# Interface variants of an antibody Fv designed against a prophage protein

The starting design was an antibody Fv of 231 residues, modelled with its heavy and light chain loops resting on helices and loops of a prophage protein. All structures and binding effects described here were predicted by computation, and none was measured experimentally.

Starting design: VH: QVQLQQSGPRLVRPSQTLSLTCAISGDSVSSPRVTRNWIRQSPSRGLEWLGYTLFLFPWRNDYAVSVKSRITVNPDTSRNQFTLQLNSVTPEDTALYYCARILVNGKSQYWGQGTLVTVSS VL: QSALTQPASVSGSPGQSITISCTGTSSDVVNLNYISWYQQHPDKAPKVLLYYVNKRPSGVSSRFSGSKSGNTASLTISGLQAEDQADYHCSSYPIFKRRVFGGGTKLTVL

Target, possibly a single domain of the protein: MALPYATWKVSDDKELKLRLTSLQATKVEEKIGANLLKMFMPAEGEAFALPPLKVMLLLTHGALQKFEHGLSFEDVSDLYDDYVDNGGDQAAFMADVILPMLQVSGFMPREKTSKKTPKKSKAKMEVVE

A model of the two together, with the target as the first chain:
Amino acid sequence: MALPYATWKVSDDKELKLRLTSLQATKVEEKIGANLLKMFMPAEGEAFALPPLKVMLLLTHGALQKFEHGLSFEDVSDLYDDYVDNGGDQAAFMADVILPMLQVSGFMPREKTSKKTPKKSKAKMEVVE
Amino acid sequence: QVQLQQSGPRLVRPSQTLSLTCAISGDSVSSPRVTRNWIRQSPSRGLEWLGYTLFLFPWRNDYAVSVKSRITVNPDTSRNQFTLQLNSVTPEDTALYYCARILVNGKSQYWGQGTLVTVSS
Amino acid sequence: QSALTQPASVSGSPGQSITISCTGTSSDVVNLNYISWYQQHPDKAPKVLLYYVNKRPSGVSSRFSGSKSGNTASLTISGLQAEDQADYHCSSYPIFKRRVFGGGTKLTVL
């Protein structure tokens, strides 16, 4: 069963649950002054660039509110410092925490079982009639 | 269970375009946390990463510097597959070509069976 | 042209431990925090053994371990077995960036 939350393993002894609700997403967008899509747009001419750390921590703060209510932004910043002290970095945080959190929260497509529909070479695709 | 099935020609003449296809079953080609990679292997160069495509709020690509002027990696969402296109091939492009679906952190990887491509007259 | 240097071959006897090195030759394209190791048997695709230097994916034996020091990452295989005879490759690929492989190491189990 897919879990309704993603996890952040800050250290071997500390793991937090993340789910970004629509209310929290709007609060994050207000603080940044941009929508969620813009937060991940690379600079013009680049394939990919990490969002600013502040953006990532604001998203994380918002995503912690459902299960870890009462954490301040400063608390989240301290947790990130612990994460780095335990071998983390910003790229790993994006890959292991932020992206899974966005997916489970419905801001990215979820993993679904692909139907097995191998198309014969040059055969007509079966489509709506 | 994710599986990758490769297809494409085994012989390509110099100056032509090498085109290979990697069909994915058990997962969507648009899965956002994975890279869709092409890697080749030859006795003289060993394993050589060529490039990937990644779906992250739109499709993004990156390519090895050695081939970036000649390579394109494209998704085909309607057929749940992705392709390699390598232009202006020479005999030095002769290699065993692999496609691979690799989670962005490297933890989970699925590789195709390999396609040996010979570039010769 | 490889930015990662591996010995061409190593050998060991069953039950022993062996270590395969992977040394960076250019710091601009190599990030030793993102070293992966692959095992490749003849006529097979590479199989990932380790990522993030020392993390094992599910299903990989704890006999495979990884470390780094300075500009060198290492794969250690303990309790060497006949089926460990294969080629071993290291790779550096910072997340979301370009990737590079080492030249490969042939392991012979005597």

Numbering runs sequentially along each chain and follows no antibody scheme. Binder residues are marked heavy or light.

In CDR-H2, heavy Leu56 and Phe57 lay on a hydrophobic surface formed by target Leu37, Phe40, Phe48, Leu99 and Met108, while heavy Arg60 reached the adjoining loop. In CDR-L3, light Ile95 covered target Ala91, Ala92 and Ala95, and light Phe96 met target Phe48, Leu50, Met94 and Leu99. Hydrogen bonds joined heavy Ser31 to target Glu111, heavy Arg33 to target Gln103, light Tyr34 to target Asp89, and both heavy Asn105 and light Tyr52 to target Asp96.

Each variant was made from, and compared with, the best design up to that point, called the parent sequence.

## Heavy Arg33→Gly and light Ile95→Ser

The variant carrying heavy Arg33→Gly and light Ile95→Ser was predicted to bind far worse and was discarded. Besides its hydrogen bond to target Gln103, the arginine had lain along target Leu99 and Pro100. Glycine removed that side chain entirely, while serine offered a small polar group to a nonpolar patch of target alanines. The variant could not be placed reliably on the target, and either loss may have been responsible.

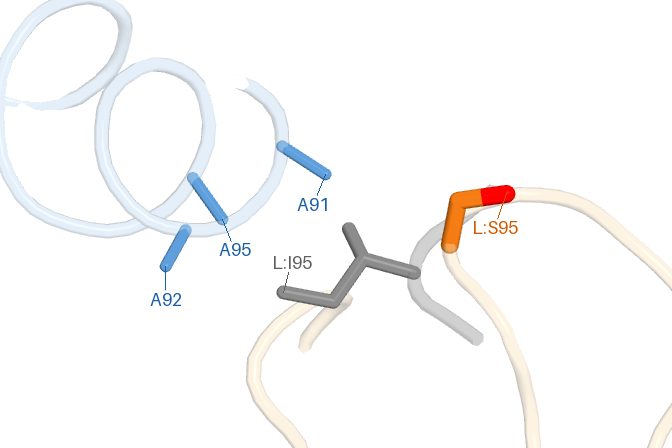
Light Ile95→Ser beside target Ala91, Ala92 and Ala95, with the variant overlaid on the parent pose, the old side chain gray, the new one orange and target residues blue. Only one of the repeated predictions is pictured each time, with dashes for its possible hydrogen bonds; only those that persist from model to model count as bonds in the text.

## Heavy Leu56→Ile and heavy Arg60→Ser

Heavy Leu56→Ile with heavy Arg60→Ser gave a variant predicted to bind better, which became the parent sequence. Isoleucine kept the leucine's contacts with target Phe48 and Leu99. Serine still touched target Phe48, but lacked the arginine's contact with target Pro42 and its hydrogen bonds to the backbone of target Phe40 and Ala47. The bond from heavy Ser31 to target Glu111 also disappeared. These contacts did not explain the gain.

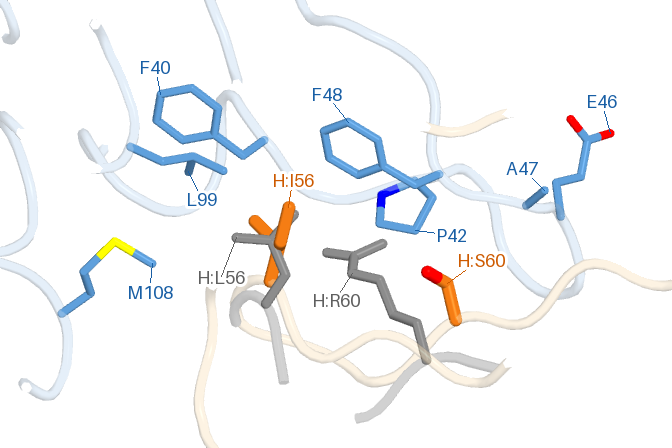
Heavy Arg60→Ser and Leu56→Ile with target Phe40, Pro42, Ala47, Phe48 and Leu99.

## Heavy Arg33→Tyr and light Ile95→Phe

With heavy Arg33→Tyr and light Ile95→Phe, the Fv was predicted to bind far worse, and the parent sequence was retained. No dependable model of the complex emerged. A rigid tyrosine may have been unable to follow the arginine's path over target Leu99 and Pro100 to Gln103, and phenylalanine may have been too bulky against the target's alanines. The two effects could not be separated.

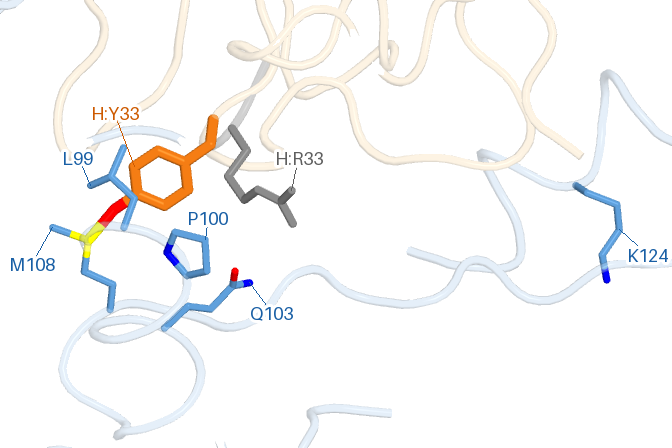
Heavy Arg33→Tyr with target Leu99, Pro100, Gln103 and Met108.

## Heavy Ser60→Phe and heavy Asn61→Leu

The adjacent changes heavy Ser60→Phe and Asn61→Leu were predicted to make the Fv bind better, and both were carried forward. Where serine had met only target Phe48, the new ring also rested against target Glu46. The asparagine had merely grazed target Ala47, whereas leucine contacted target Gly45 and formed main-chain hydrogen bonds with the backbone of target Glu46 and Ala47. Because those bonds involved no side chain, the two hydrophobic residues may together have helped seat CDR-H2 alongside this target loop.

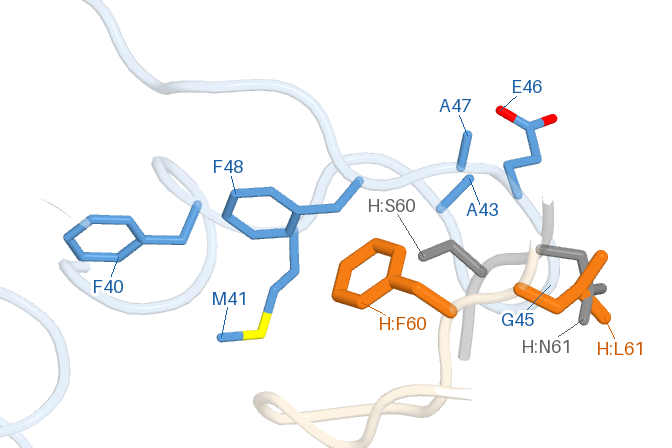
Heavy Ser60→Phe and Asn61→Leu with target Gly45, Glu46, Ala47 and Phe48.

## Light Ile95→Val

A variant with light Ile95→Val alone was predicted to bind far worse and was not kept. Valine preserved the branched, hydrophobic character of isoleucine and was only one carbon smaller, yet the binding mode became uncertain. Target Ala91, Ala92 and Ala95 presented only short methyl groups, so the full reach of isoleucine may have been needed to meet them. Taken with the earlier serine and phenylalanine variants, this suggested a narrow preference for shape.

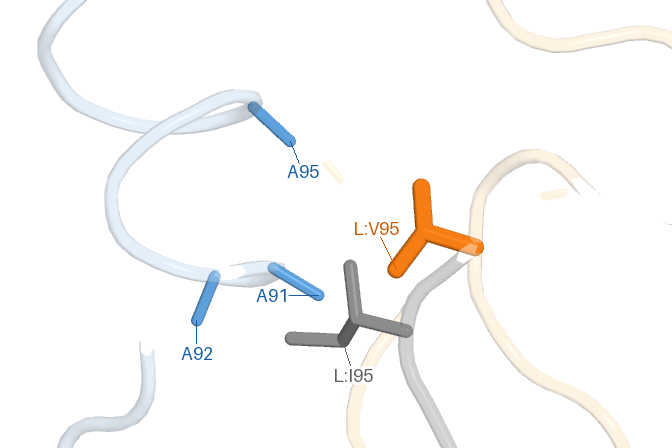
Light Ile95→Val opposite target Ala91, Ala92 and Ala95.

## Heavy Phe55→His and heavy Ile56→Val

Predicted binding was worse after heavy Phe55→His and Ile56→Val, leaving the parent sequence in place. In the parent, the phenylalanine had lain against target Arg110 and Glu111; the more polar histidine met target Pro109 instead. Valine kept the isoleucine's contact with target Phe48 but no longer reached target Leu99 in this model. Reduced nonpolar contact at either position was a plausible cause.

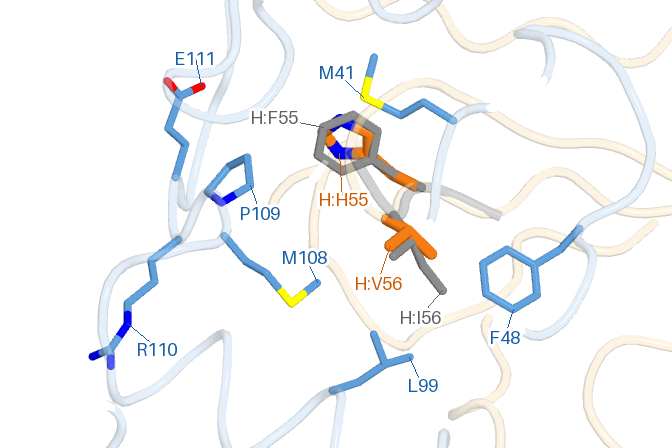
Heavy Ile56→Val and Phe55→His with target Phe48, Leu99, Pro109, Arg110 and Glu111.

## Light Asn33→Phe and light Tyr34→Ile

In CDR-L1, light Asn33→Phe and Tyr34→Ile produced a variant predicted to bind far worse, and both were dropped. The asparagine had made no consistent contact, but the tyrosine had hydrogen-bonded to target Asp89, which an isoleucine side chain could not do. Loss of that bond or crowding by the added ring could have contributed, although the complex was too uncertain to show either.

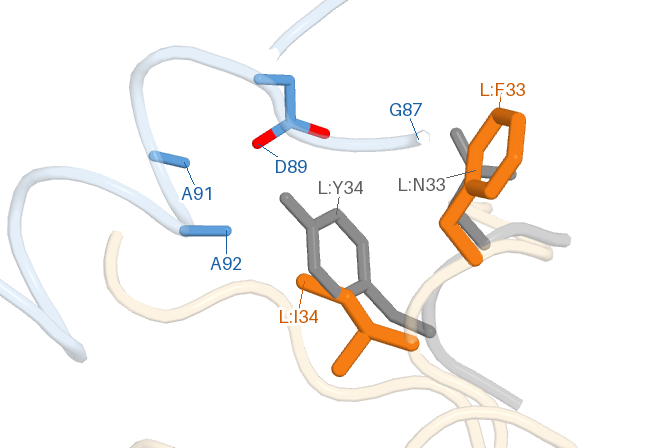
Light Tyr34→Ile and Asn33→Phe, overlaid on the parent pose, near target Gly87, Asp89, Ala91 and Ala92.

## Heavy Pro58→Gly

The Fv with the single change heavy Pro58→Gly was predicted to bind better and became the parent sequence. Proline had rested on target Met41 and Glu44, which glycine only brushed, so direct contact did not account for the result. Glycine permits backbone angles closed to proline and may have let the neighbouring CDR-H2 residues settle more closely against the target loop.

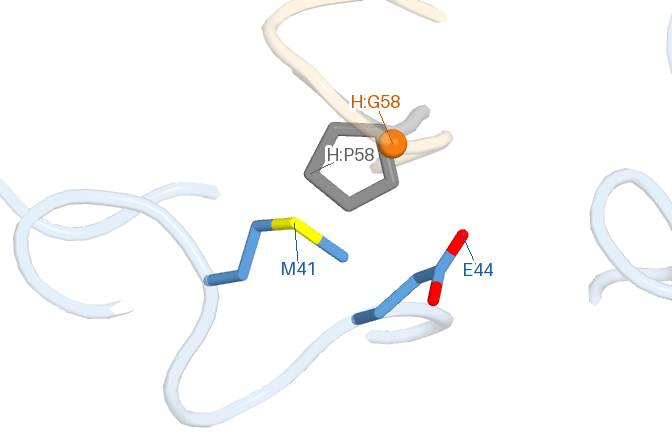
Heavy Pro58→Gly beside target Met41 and Glu44.

## Heavy Thr53→Val and light Tyr34→Lys

Combining heavy Thr53→Val with light Tyr34→Lys made predicted binding far worse, and neither change was retained. The threonine had no stable contact with the target, and the variant found no convincing placement. Lysine might in principle have replaced the tyrosine's hydrogen bond to target Asp89 with a salt bridge. Its flexible chain may have been a poor substitute for a hydroxyl held on a ring, or valine may have disturbed CDR-H2.

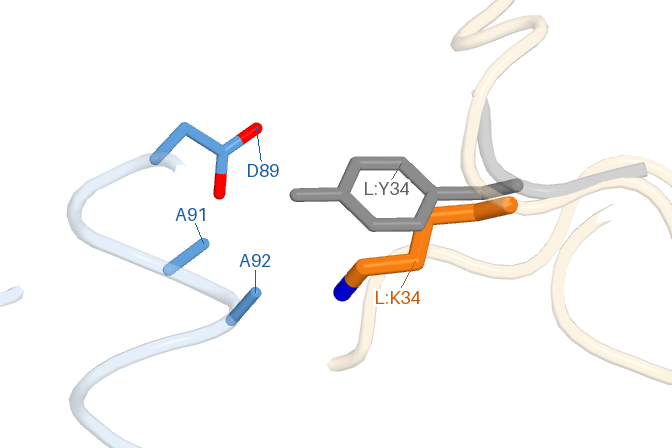
Light Tyr34→Lys, overlaid on the parent pose, near target Asp89, Ala91 and Ala92.

## Heavy Ser28→Asn

The heavy Ser28→Asn variant was predicted to bind about as well as the parent sequence, which was kept. Serine, in CDR-H1, had touched target Glu111, whereas asparagine made no lasting contact. That interaction therefore appeared to contribute little.

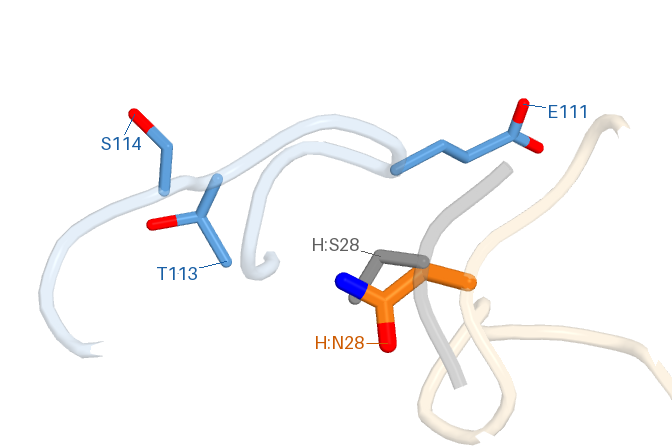
Heavy Ser28→Asn near target Glu111, Thr113 and Ser114.

## Heavy Ile56→Val and heavy Val104→Gln

Heavy Ile56→Val, now paired with heavy Val104→Gln, yielded a variant that was predicted to bind worse and was set aside. This time heavy Val56 retained both target Phe48 and Leu99, and the glutamine in CDR-H3 met target Ala95 as its predecessor had. The unchanged partners offered no clear explanation, though looser packing by valine or a polar amide against an alanine could have been costly.

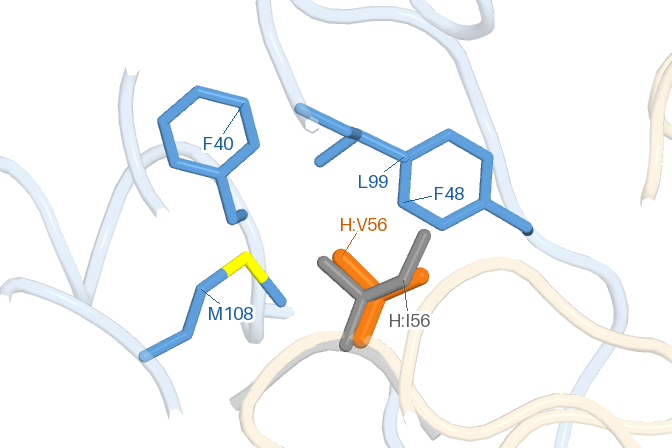
Heavy Ile56→Val among target Phe40, Phe48, Leu99 and Met108.

## Heavy Gly26→Trp and light Tyr52→Asn

After heavy Gly26→Trp and light Tyr52→Asn, the Fv was predicted to bind worse, so the parent sequence stood. Tryptophan reached target Lys116 from a position that had made no regular contact. In CDR-L2, the tyrosine had both lain against and hydrogen-bonded to target Asp96; the shorter asparagine did neither, and the Fv shifted on the target. The added contact apparently did not make up for that loss.

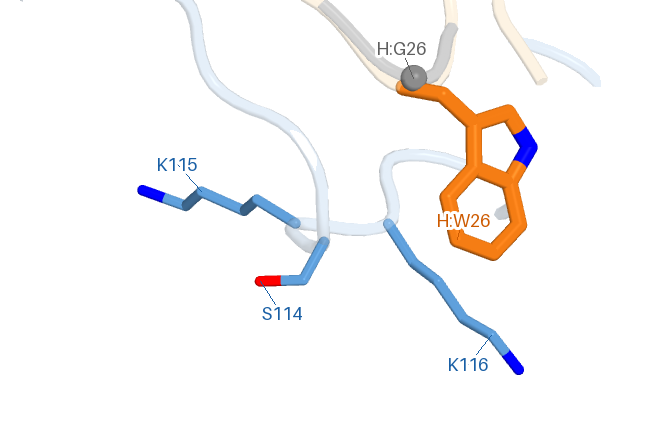
Heavy Gly26→Trp near target Ser114, Lys115 and Lys116, with the parent overlaid on the variant's pose.

## Heavy Leu61→Asp and light Tyr34→Ala

The variant with heavy Leu61→Asp and light Tyr34→Ala was predicted to bind worse and was not carried forward. The leucine's backbone hydrogen bonds to target Glu46 and Ala47 gave way to marginal contact, possibly because aspartate was repelled by the glutamate. Alanine lost the tyrosine's bond to target Asp89. The Fv also moved, and heavy Trp59 lost its backbone pairing with target Gly45. Either change could have driven the decline.

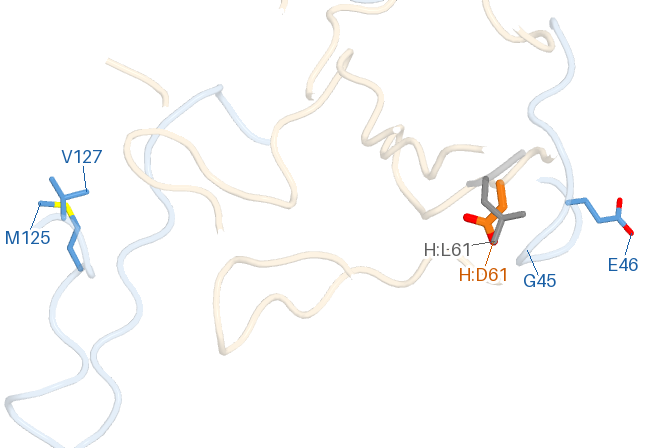
Heavy Leu61→Asp with target Gly45, Glu46, Met125 and Val127.

## Heavy Phe60→Asp

On its own, heavy Phe60→Asp gave an Fv predicted to bind far worse, and phenylalanine was retained. In the parent, the ring had contacted target Met41, Ala43, Glu44, Ala47 and Phe48, of which aspartate kept only Ala47 and Phe48. The pose changed, heavy Leu54 left target Phe48, and the backbone bonds from heavy Trp59 to target Gly45 and heavy Leu61 to target Glu46 were lost. The ring probably supported the pairing of the two loops, whereas a carboxylate suited neither the hydrophobic nor the acidic residues there.

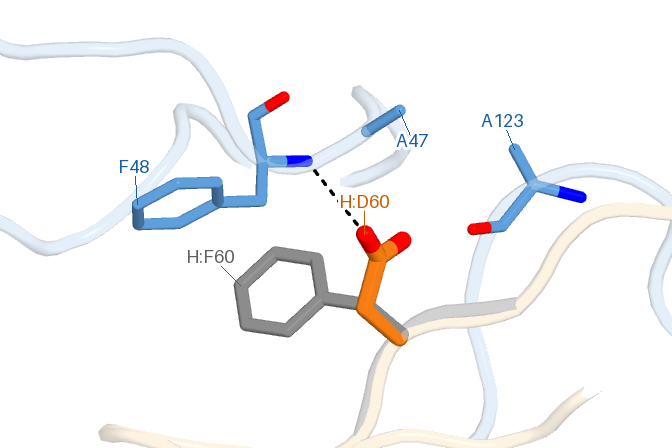
Heavy Phe60→Asp near target Ala47, Phe48 and Ala123, with the parent overlaid on the variant's pose.

## Heavy Phe60→Trp and heavy Asn105→Arg

Heavy Phe60→Trp together with heavy Asn105→Arg led to far worse predicted binding, and the parent sequence was unchanged. Tryptophan packed broadly along the same target loop and hydrogen-bonded to the backbone of target Phe40. Arginine replaced the asparagine's hydrogen bond to target Asp96 with a salt bridge and also touched target Ala95. However, the Fv shifted, separating heavy Phe57 from target Met41 and heavy Val104 from target Ala95, and breaking the backbone bond between heavy Trp59 and target Gly45. One or both larger side chains may have gained contacts by displacing their neighbours.

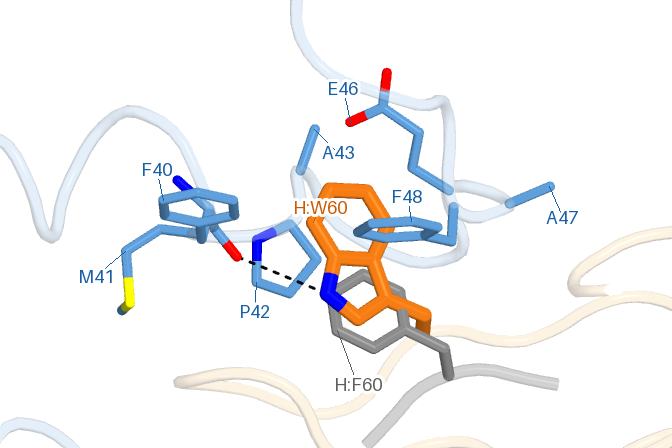
Heavy Phe60→Trp with target Phe40, Met41, Pro42, Glu46, Ala47 and Phe48.

## Heavy Leu56→Ile, Pro58→Gly, Arg60→Phe and Asn61→Leu combined

The best design carried heavy Leu56→Ile, Pro58→Gly, Arg60→Phe (by way of serine) and Asn61→Leu, all in CDR-H2. It was predicted to bind far better than the starting design, with moderate confidence in the modelled interface.

Final design: VH: QVQLQQSGPRLVRPSQTLSLTCAISGDSVSSPRVTRNWIRQSPSRGLEWLGYTLFIFGWFLDYAVSVKSRITVNPDTSRNQFTLQLNSVTPEDTALYYCARILVNGKSQYWGQGTLVTVSS VL: QSALTQPASVSGSPGQSITISCTGTSSDVVNLNYISWYQQHPDKAPKVLLYYVNKRPSGVSSRFSGSKSGNTASLTISGLQAEDQADYHCSSYPIFKRRVFGGGTKLTVL

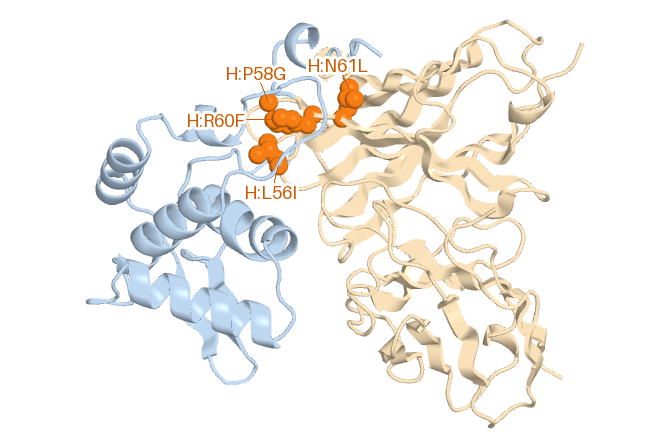
The whole final complex, with the target pale blue, the binder pale orange and side chains that differ from the start shown as orange spheres.

The predictions favored a hydrophobic CDR-H2 that paired its backbone with the target loop from Glu44 to Ala47, through heavy Trp59 and Leu61. Single changes supported a flexible glycine at heavy 58 and phenylalanine over aspartate at heavy 60. Heavy Ile56, heavy Phe57 and light Phe96 covered the hydrophobic surface around target Phe40, Phe48 and Leu99, although these two binder phenylalanines were never varied. Against the target's alanine patch, light 95 favored isoleucine even over valine.

Around this core, the predictions favored keeping heavy Arg33 at target Gln103, light Tyr34 at target Asp89, light Tyr52 and heavy Asn105 at target Asp96, and the nonpolar heavy Val104 at target Ala95, though each was tested only in paired changes. They argued against acidic residues facing the glutamate-bearing loop, against shortening the isoleucines or the hydrogen-bonding tyrosines, and against bulky replacements that gained local contacts while moving the rest of the Fv.